# Building a nanobody against the serine-bearing helix of a Leptospira carrier domain

## The target and its site

The target is a carrier domain-containing protein from Leptospira, and the sequence below may be only one domain of it. Carrier domains are small helical proteins that typically hold their cargo on a flexible arm attached to a conserved serine.

Target sequence: MEDKVKQIMAKVFAVDISQITEAIAPGKLKAWDSIRHMKMILALEEEFGIEFEPEEIGQMLNLKLVLNILSEKV

The site centers on a target helix running from S34 to E46. I35, M38, L42 and A43 give it a greasy character, while K39, E45 and E46 add charge. Beside it lie P26, W32 and D33 on one side of the sequence, and E51, F52, P54, I57, G58 and L61 on the other. A binder therefore meets a hydrophobic surface edged with charged groups, several of them acidic.

The binder is a nanobody, numbered here sequentially along the chain rather than by an antibody scheme.

Starting sequence: EVQLVESGGGLVQPGGSLRLSCTASGMKYRINNMGWYRQAPGNQRELAATINVLGLINYADSVKGRFTISRDKNTVYLQMNSLKPEDTAVYYCHLLAFRGIDDLESYWGQGTQVTVSS

The predicted pose of the binder on its target:
Amino acid sequence: MEDKVKQIMAKVFAVDISQITEAIAPGKLKAWDSIRHMKMILALEEEFGIEFEPEEIGQMLNLKLVLNILSEKV
Amino acid sequence: EVQLVESGGGLVQPGGSLRLSCTASGMKYRINNMGWYRQAPGNQRELAATINVLGLINYADSVKGRFTISRDKNTVYLQMNSLKPEDTAVYYCHLLAFRGIDDLESYWGQGTQVTVSS
Repeated sequence: MEDKVKQIMAKVFAVDISQITEAIAPGKLKAWDSIRHMKMILALEEEFGIEFEPEEIGQMLNLKLVLNILSEKV
Repeated sequence: EVQLVESGGGLVQPGGSLRLSCTASGMKYRINNMGWYRQAPGNQRELAATINVLGLINYADSVKGRFTISRDKNTVYLQMNSLKPEDTAVYYCHLLAFRGIDDLESYWGQGTQVTVSS
């Protein structure tokens, strides 16, 4: 699960997968703006066949939170 | 289809307050940004206040400290305090939303009149 999530994030943010670390967040990774955030959400929903709730979408602000929230829905 | 239901406009005296609300409803959508733009007669439509999915808020300089935007799920509110005659305008709810990963669309409300006059 984690490797696939990192692949999706790297593609959406247009960065090397090595930059997808626990340190990235909006405001820390320049590419992580609101548009690419929503593209990440939609790509994760497609890959894992799930739907995130509005409150979850706003909370998925680092790699750990993305993985934790996703793991609760799969 | 997405629908925007606006309320809260009206006539107030200078120094008064109004609270605008806008609820986005309709088919499945993913909100990226919501807020309010305003248009006075003879002027272009301008940003008043917006809030995005990451919680970033943007205010026009002319309303900072007097207007407060907030969001609860698919509803956005604009609390307008210390209103001035120059705040007189039609206030339009705006929604920027994804319908699919490459389908980002802008939606506008019908507008609500705010008039600040003695």

All the structures and binding outcomes discussed here are computed; none has been measured in the laboratory.

In the starting model, CDR1 supplies K28 and R30, which form salt bridges with the target's E51 and E45, and N32, which hydrogen-bonds to S34. CDR2 lays N52, V53 and L54 over the start of the helix. CDR3 contributes F98, I101 and L104 as hydrophobic contacts, plus D102, which pairs with K39. This design is the initial current lead, and each variant below is built on whichever design leads at that point.

## The CDR3 tip and the middle of CDR2

The opening variant carries G100L and I101L, both in CDR3. G100 only grazes the target's L42, while I101 rests against K39, L42 and A43. Assessed with both mutations, the binder is predicted to underperform the current lead, which stays unchanged. L101 keeps only a faint touch on L42, and L100 gains nothing beyond the glycine's light contact. The likely reason is lost hydrophobic contact at 101, since leucine has the same size as isoleucine but a different shape.

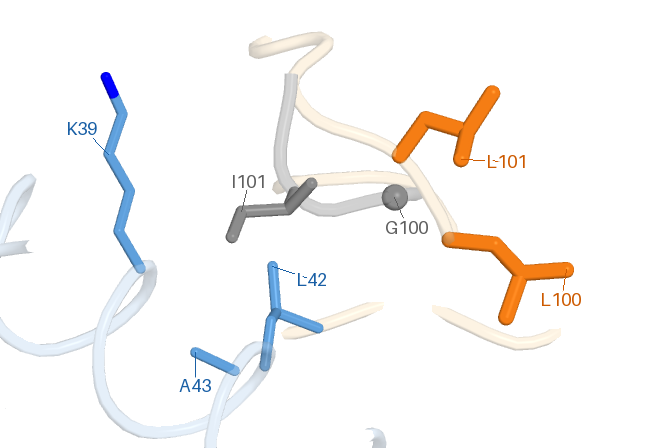
Close-up of I101L and G100L, with the old side chains in gray, the new ones in orange and the target's K39, L42 and A43 in blue. Here and below, any dashes link polar atoms that lie close in one sampled model; the text goes by what most predictions agree on, which may be fewer bonds.

The next variant moves to CDR2 with N52Q and V53A. N52 touches the target's S34, and V53 covers S34, H37 and M38. Assuming the binder acquires both mutations, its complex with the target is predicted to be far less stable, so the lead does not change. Q52 still meets S34, but A53 reaches only M38. R30 and N32 pick up hydrogen bonds to the target's backbone at F52 and I35, and these do not appear to compensate. Alanine's smaller side chain probably leaves part of the surface uncovered.

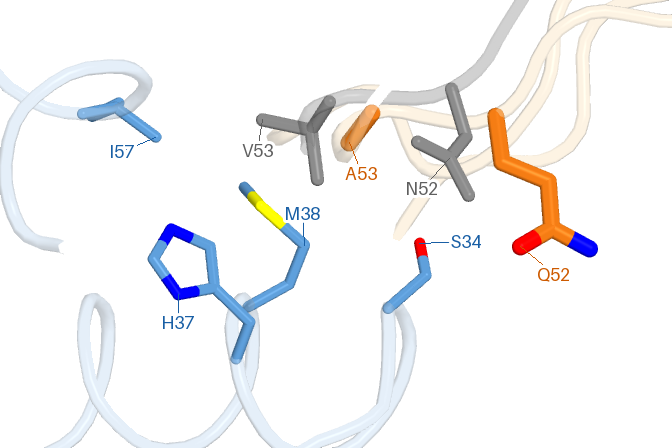
Close-up of V53A and N52Q, with the target's S34, H37, M38 and I57.

## From CDR1 across to the P26 side

Four mutations come together here: I31L, N32I, L54P and F98L. I31 makes only slight contact with the target's M38, and N32 hydrogen-bonds to S34 while also touching M38. L54 sits against P26, D33, S34 and H37, and F98 covers I35, M38, K39 and L42. Against the target, this variant is predicted to perform far worse than the current lead, which is kept. The model gives no reliable placement for the altered side chains, so their new contacts cannot be read. Proline's rigidity may disturb CDR2, but nothing here separates its effect from the other three changes.

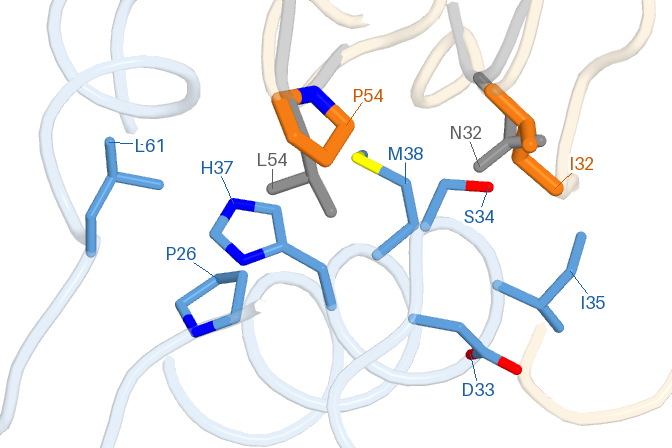
L54P and N32I, with the variant laid onto the earlier design's pose, near the target's P26, D33, S34, I35, H37, M38 and L61.

R30F and I31V follow, both in CDR1. R30 lies on M38 and forms the salt bridge with the target's E45; I31 again has only its slight touch on M38. As for this pair, the binder is predicted to end up binding worse, and the lead stands. F30 spreads over M38, L42 and E45, a broader contact than before, while V31 has no steady contact. The probable cost is electrostatic: phenylalanine adds hydrophobic surface but cannot answer E45's charge.

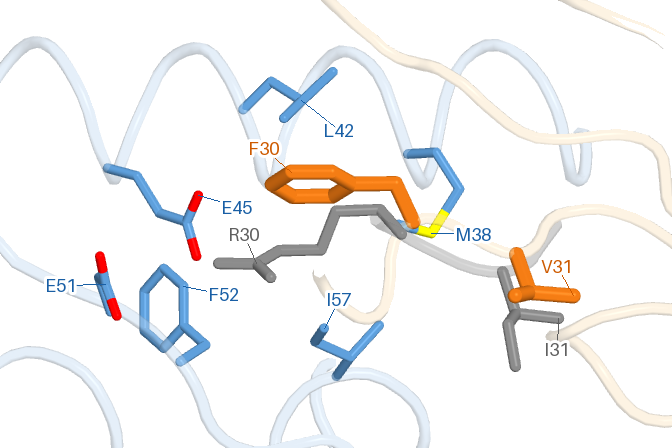
Close-up of R30F and I31V, with the target's M38, L42, E45, E51, F52 and I57.

## The CDR3 flanks and position 54

The next variant combines L96K and G100I in CDR3. L96 lightly touches the target's I35, and G100 does the same at L42. Assessed with these two mutations, the binder is expected to underperform the current lead, so neither is carried forward. K96 loses its touch on the target, I100 merely repeats the glycine's, and the unchanged I101 loses A43. Placing a charged lysine near a hydrophobic residue such as I35 may be unfavorable, though G100I could equally share the blame.

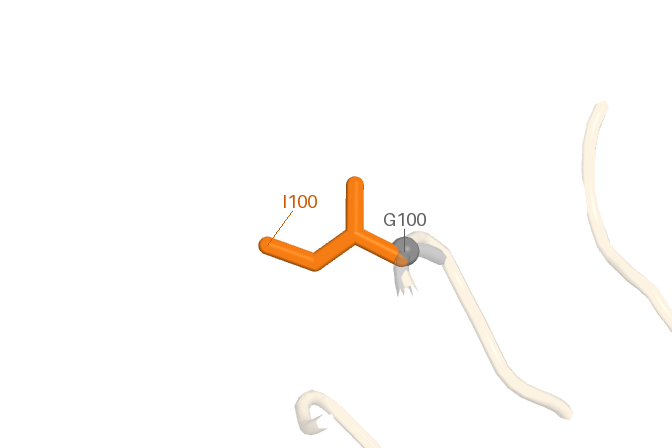
Close-up of G100I, where no target residue is close enough to be drawn.

L54T now pairs with L104M. L54 sits against the target's P26, D33, S34 and H37, and L104 rests on I35. Assuming the binder takes on both mutations, the complex is predicted to be far less stable, and the lead remains as it was. M104 keeps I35, but T54 touches P26, H37 and L61, giving up D33 and S34, and I101 again loses A43. Threonine is smaller and more polar than leucine, which plausibly weakens this hydrophobic contact.

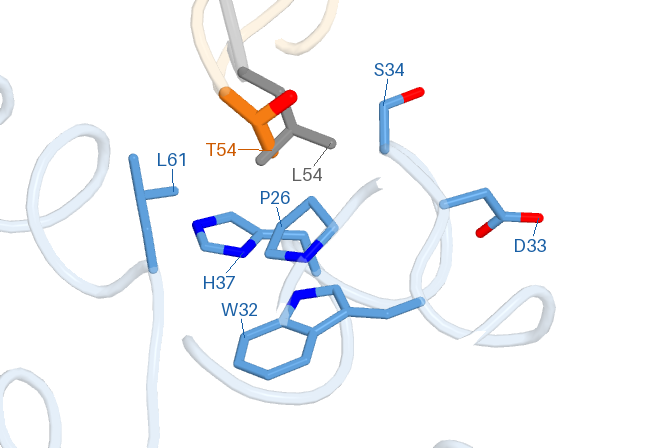
Close-up of L54T, with the target's P26, W32, D33, S34, H37 and L61.

L54I comes next, together with F98I. The leucine has the contacts just described, and F98 covers the target's I35, M38, K39 and L42. Against the target, this variant is predicted to perform worse than the current lead, which is retained. I54 holds every one of the leucine's contacts and adds L61, whereas I98 keeps only M38 and L42. The contacts therefore point toward the loss of the broad aromatic ring at 98, although the two mutations are not tested apart.

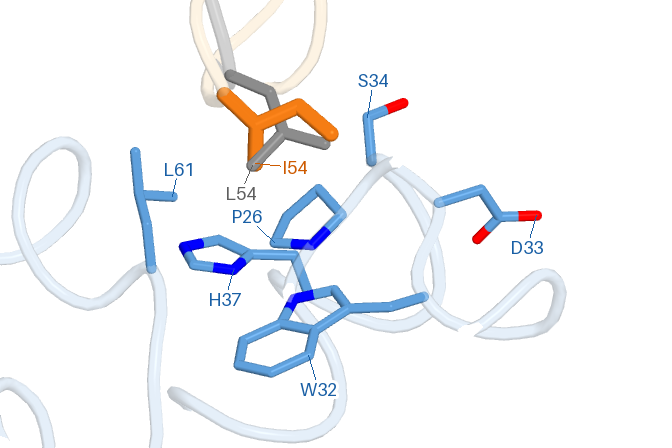
Close-up of L54I, with the target's P26, W32, D33, S34, H37 and L61.

V53T and L54W then change neighboring CDR2 residues. V53 lies over the target's S34, H37 and M38, and L54 over P26, D33, S34 and H37. As for this double variant, the binder is predicted to bind far worse, leaving the lead in place. No dependable arrangement emerges for either new side chain. Tryptophan's bulk may be hard to accommodate where leucine sits, but that is a guess the model cannot confirm.

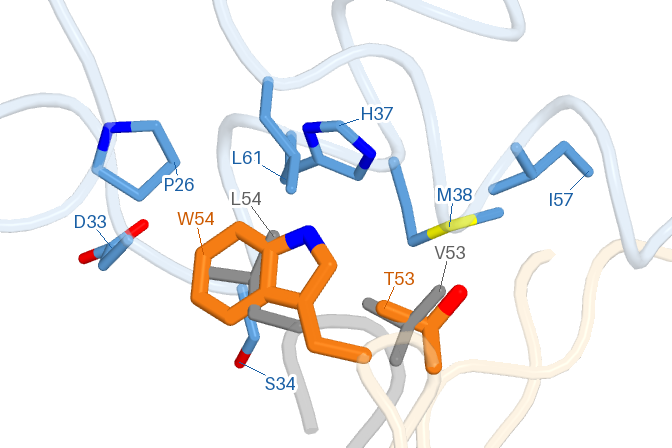
Close-up of L54W and V53T, with the target's P26, D33, S34, H37, M38, I57 and L61.

## The helix face under positions 30, 98 and 53

R30F returns, now alongside F98I. R30 provides the salt bridge to the target's E45, and F98 the wide contact over I35, M38, K39 and L42. Assessed with both mutations, the binder is predicted to underperform the current lead by a large margin, so the lead is kept. The new side chains have no trustworthy placement. The pair removes both a charge partner for E45 and an aromatic ring, and either loss could plausibly contribute.

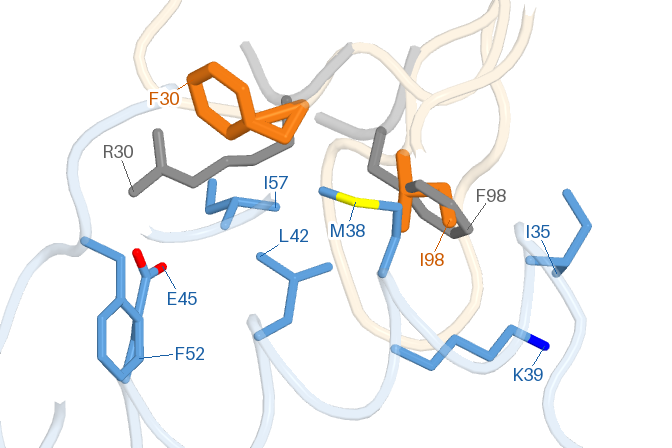
Close-up of R30F and F98I, with the target's I35, M38, K39, L42, E45, F52 and I57.

V53A also returns, this time with G100R. V53 touches the target's S34, H37 and M38, and G100 only brushes L42. Assuming the binder acquires this pair, the complex is predicted to be less stable, and the lead does not move. A53 again retains only M38, while R100 makes no more of L42 than glycine does. The smaller side chain at 53 is a reasonable suspect, but G100R may matter too.

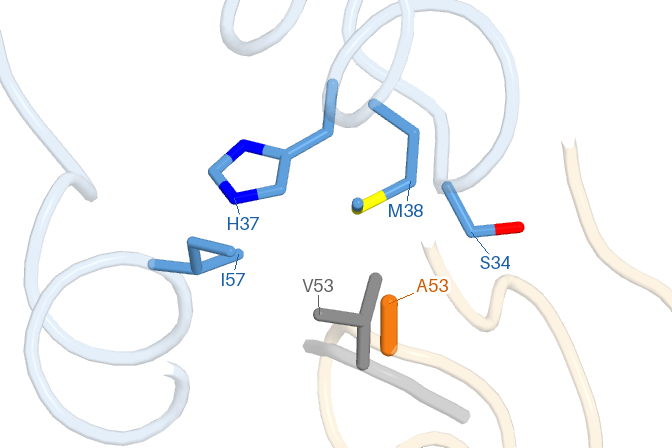
Close-up of V53A, with the target's S34, H37, M38 and I57.

## Around S34

N32V and N52D both act near the target's serine. N32 hydrogen-bonds to S34 and lies against S34 and M38; N52 simply touches S34. Against the target, this variant is predicted to perform better than the running best, so it becomes the current lead and both mutations are carried forward. V32 gives up the hydrogen bond and rests on S34, I35 and M38, while D52 stays in contact with S34. R30 gains a hydrogen bond to the backbone of F52, and I101 loses K39. Valine's nonpolar side chain probably suits I35 and M38 better than asparagine, though N52D may share the credit.

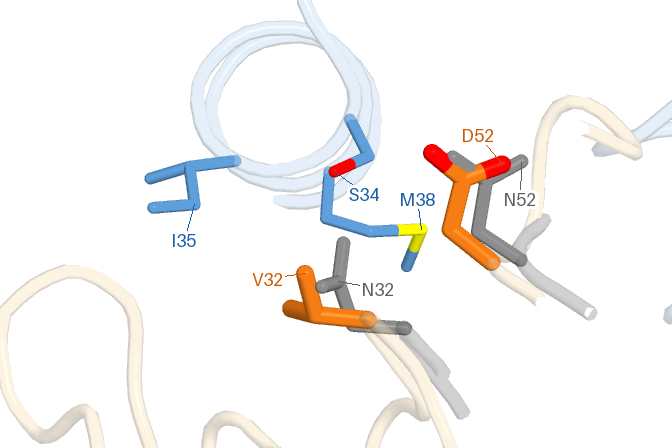
Close-up of N32V and N52D, with the target's S34, I35 and M38.

## The acidic side and its hydrophobic neighbors

Four mutations are made on this new lead: K28I, R30K, D52E and L104F. K28 forms a salt bridge with the target's E51. R30 now touches M38, L42 and I57, pairs with E45 and hydrogen-bonds to the backbone of F52. D52 meets S34, and L104 meets I35. As for this variant, the binder is predicted to bind far worse, and the lead is unchanged. I28 and F104 have no steady contact, but K30 preserves the E45 salt bridge and E52 even gains a hydrogen bond to S34. Losing lysine's charge opposite E51 is a likely contributor, though not an isolated one.

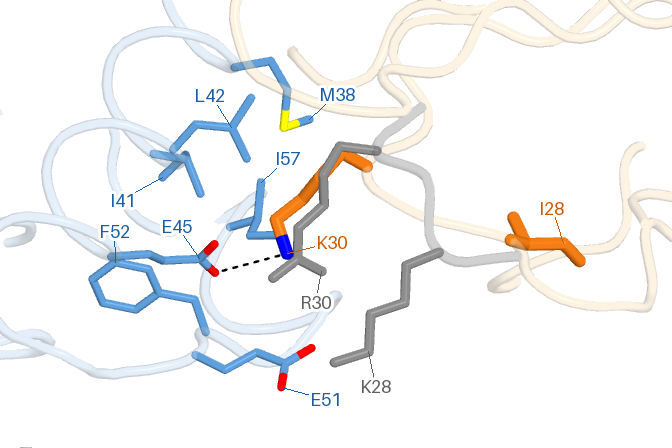
Close-up of R30K and K28I, with the target's M38, I41, L42, E45, E51, F52 and I57.

R30Y and V53Y place a tyrosine in each of CDR1 and CDR2. R30 has the contacts just listed, and V53 now touches the target's S34 and M38. Assessed with both mutations, the binder is predicted to outperform the running best; it becomes the current lead, with both tyrosines carried forward. Y30 lies over M38, I41, L42, E45 and I57 and hydrogen-bonds to E45. Y53 reaches H37, M38, I57 and G58, with its side chain hydrogen-bonding to the backbone of G58 and its own backbone to S34. D52 and the backbone of L54 also gain hydrogen bonds to S34, while D102 loses its salt bridge with K39 and L104 loses I35. Tyrosine's mix of aromatic surface and a polar hydroxyl probably suits this mixed site.

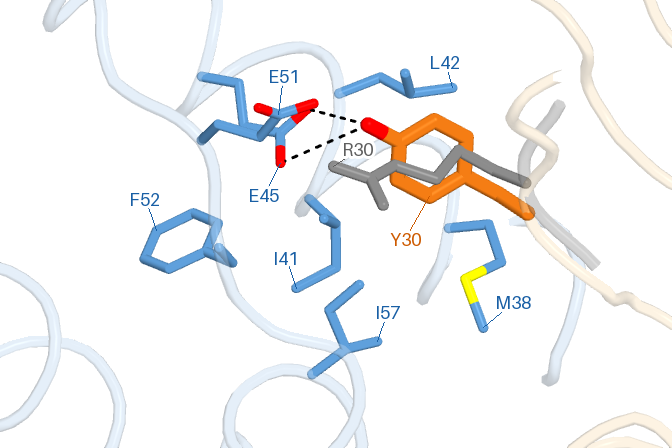
Close-up of R30Y, with the target's M38, I41, L42, E45, E51, F52 and I57.

## Position 53 and the outer CDR3

Y53N and L104R are tried next. Y53 has the broad contacts and hydrogen bonds just described, and L104 currently has no steady contact. Assuming the binder acquires both mutations, the complex is predicted to be far less stable, so the tyrosine and leucine stay. N53 touches only S34, with a side-chain hydrogen bond to that residue's backbone. R104 does reach I35, but D52 and L54 lose their hydrogen bonds to S34, and Y30 loses I41. Asparagine lacks tyrosine's large aromatic surface, which is the simplest explanation.

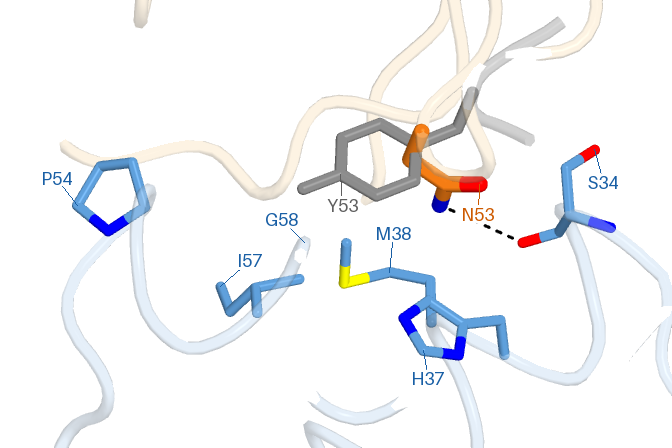
Close-up of Y53N, with the target's S34, H37, M38, P54, I57 and G58.

The following variant joins I31V, N33G, D102N and S106D. I31 grazes the target's M38, and the other three have no steady contact. Against the target, it is predicted to perform better than the running best, so it becomes the current lead and all four mutations are carried forward. V31 still grazes M38, and the others remain without contact. The listed contacts do not explain the gain, and no single mutation can claim it.

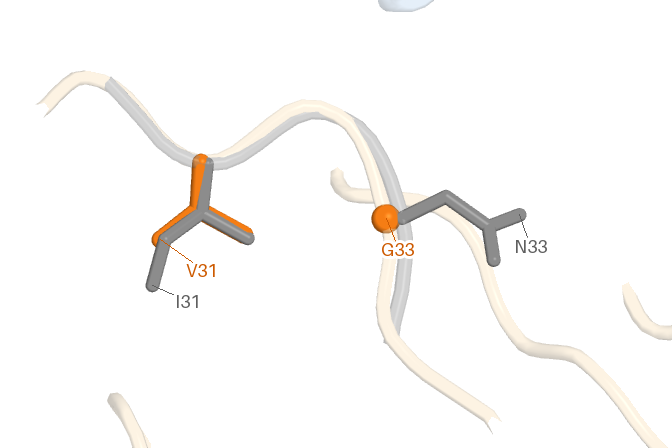
Close-up of I31V and N33G, where no target residue is close enough to be drawn.

## CDR1 and CDR2 together

Y30M and L54I now alter two established contact positions. Y30 covers the target's M38, I41, L42, E45 and I57 and hydrogen-bonds to E45. L54 lies against P26, W32, D33, S34 and H37, and its backbone hydrogen-bonds to S34. As for this pair, the binder is predicted to bind far worse, and the lead is kept. Neither new side chain can be placed with assurance. Methionine is hydrophobic but has no hydroxyl to offer E45, a plausible part of the cost.

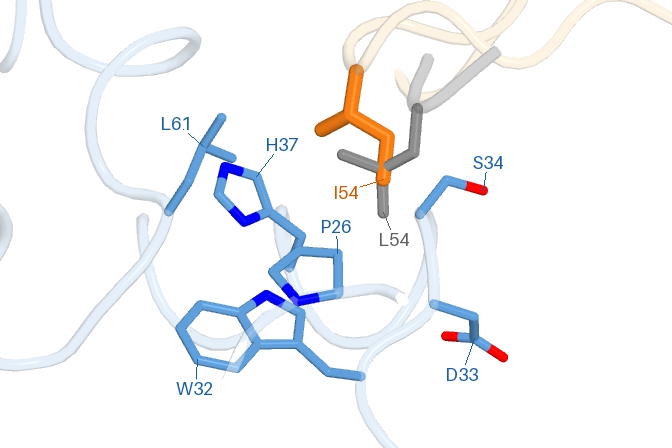
Close-up of L54I, with the target's P26, W32, D33, S34, H37 and L61.

K28R and Y53L are the next pair. K28 forms its salt bridge with the target's E51, and Y53 makes its contacts with H37, M38, I57 and G58 plus the two hydrogen bonds. Assessed with both mutations, the binder is predicted to underperform the current lead by a large margin, so the lead stands. R28 still touches E51 but shifts its salt bridge to E45 and hydrogen-bonds to the backbone of F52. L53 covers S34, H37 and M38, without I57, G58 or either hydrogen bond; Y30 also loses I41 and I57. Leucine cannot replace tyrosine's polar contact, which may explain much of the drop, though K28R remains entangled with it.

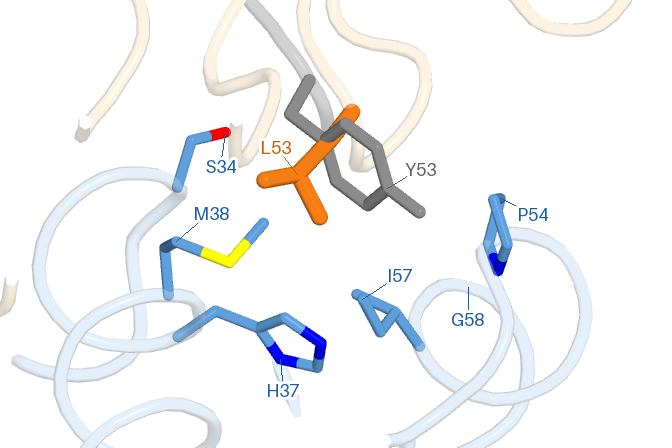
Close-up of Y53L, with the target's S34, H37, M38, P54, I57 and G58.

## The final design

The overall best is the lead that carries N32V, N52D, R30Y, V53Y, I31V, N33G, D102N and S106D. It is predicted to bind far better than the starting design, and its modelled interface is well defined.

Final sequence: EVQLVESGGGLVQPGGSLRLSCTASGMKYYVVGMGWYRQAPGNQRELAATIDYLGLINYADSVKGRFTISRDKNTVYLQMNSLKPEDTAVYYCHLLAFRGINDLEDYWGQGTQVTVSS

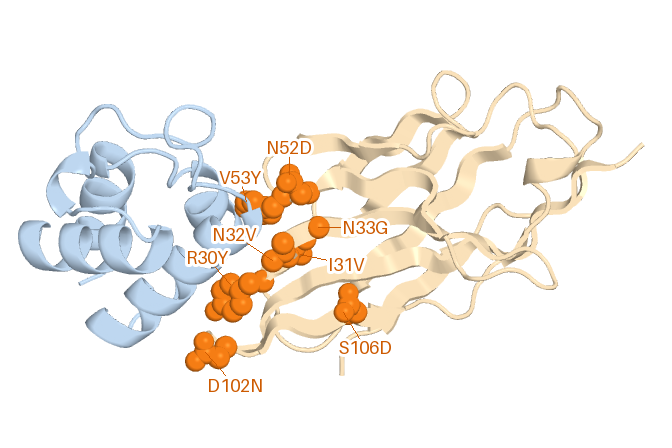
The whole final complex, with the target in pale blue, the binder in pale orange and the side chains that differ from the start as orange spheres.

## What this target wants from a binder

The predictions favor a hydrophobic core with polar groups placed where the target can answer them. At position 30, tyrosine combines contact along the helix with a hydrogen bond to E45. Variants with phenylalanine, lysine or methionine there all fall behind, though always with other changes present. At 53, tyrosine is again favored for its reach to I57 and G58; alanine, threonine, asparagine and leucine all appear in weaker variants.

Leucine at 54 looks worth keeping against P26, W32, D33, S34 and H37. Proline, threonine, isoleucine and tryptophan all accompany losses, but isoleucine's contacts look similar, so the case against it is less clear. In CDR3, the predictions favor retaining F98 for its broad aromatic contact and I101 for its hold on L42 and A43. K28 suits the acidic E51, and neither isoleucine nor arginine appears in an improved variant.

Near S34, valine at 32 and aspartate at 52 belong to the favored combination, but they arrive together and their shares are unknown. Isoleucine at 32 appears only in a losing group of four, so it is not ruled out. Changes to G100 bring no useful new contact in any variant tried.

The main things to avoid are shrinking the side chain at 53, giving up the polar link to E45 for purely hydrophobic contact, and trading away the aromatic ring at 98. More contacts alone are not a reliable guide: some weaker variants gain hydrogen bonds, and one improvement comes with no visible change at the interface. The most useful next step is to test the paired mutations separately.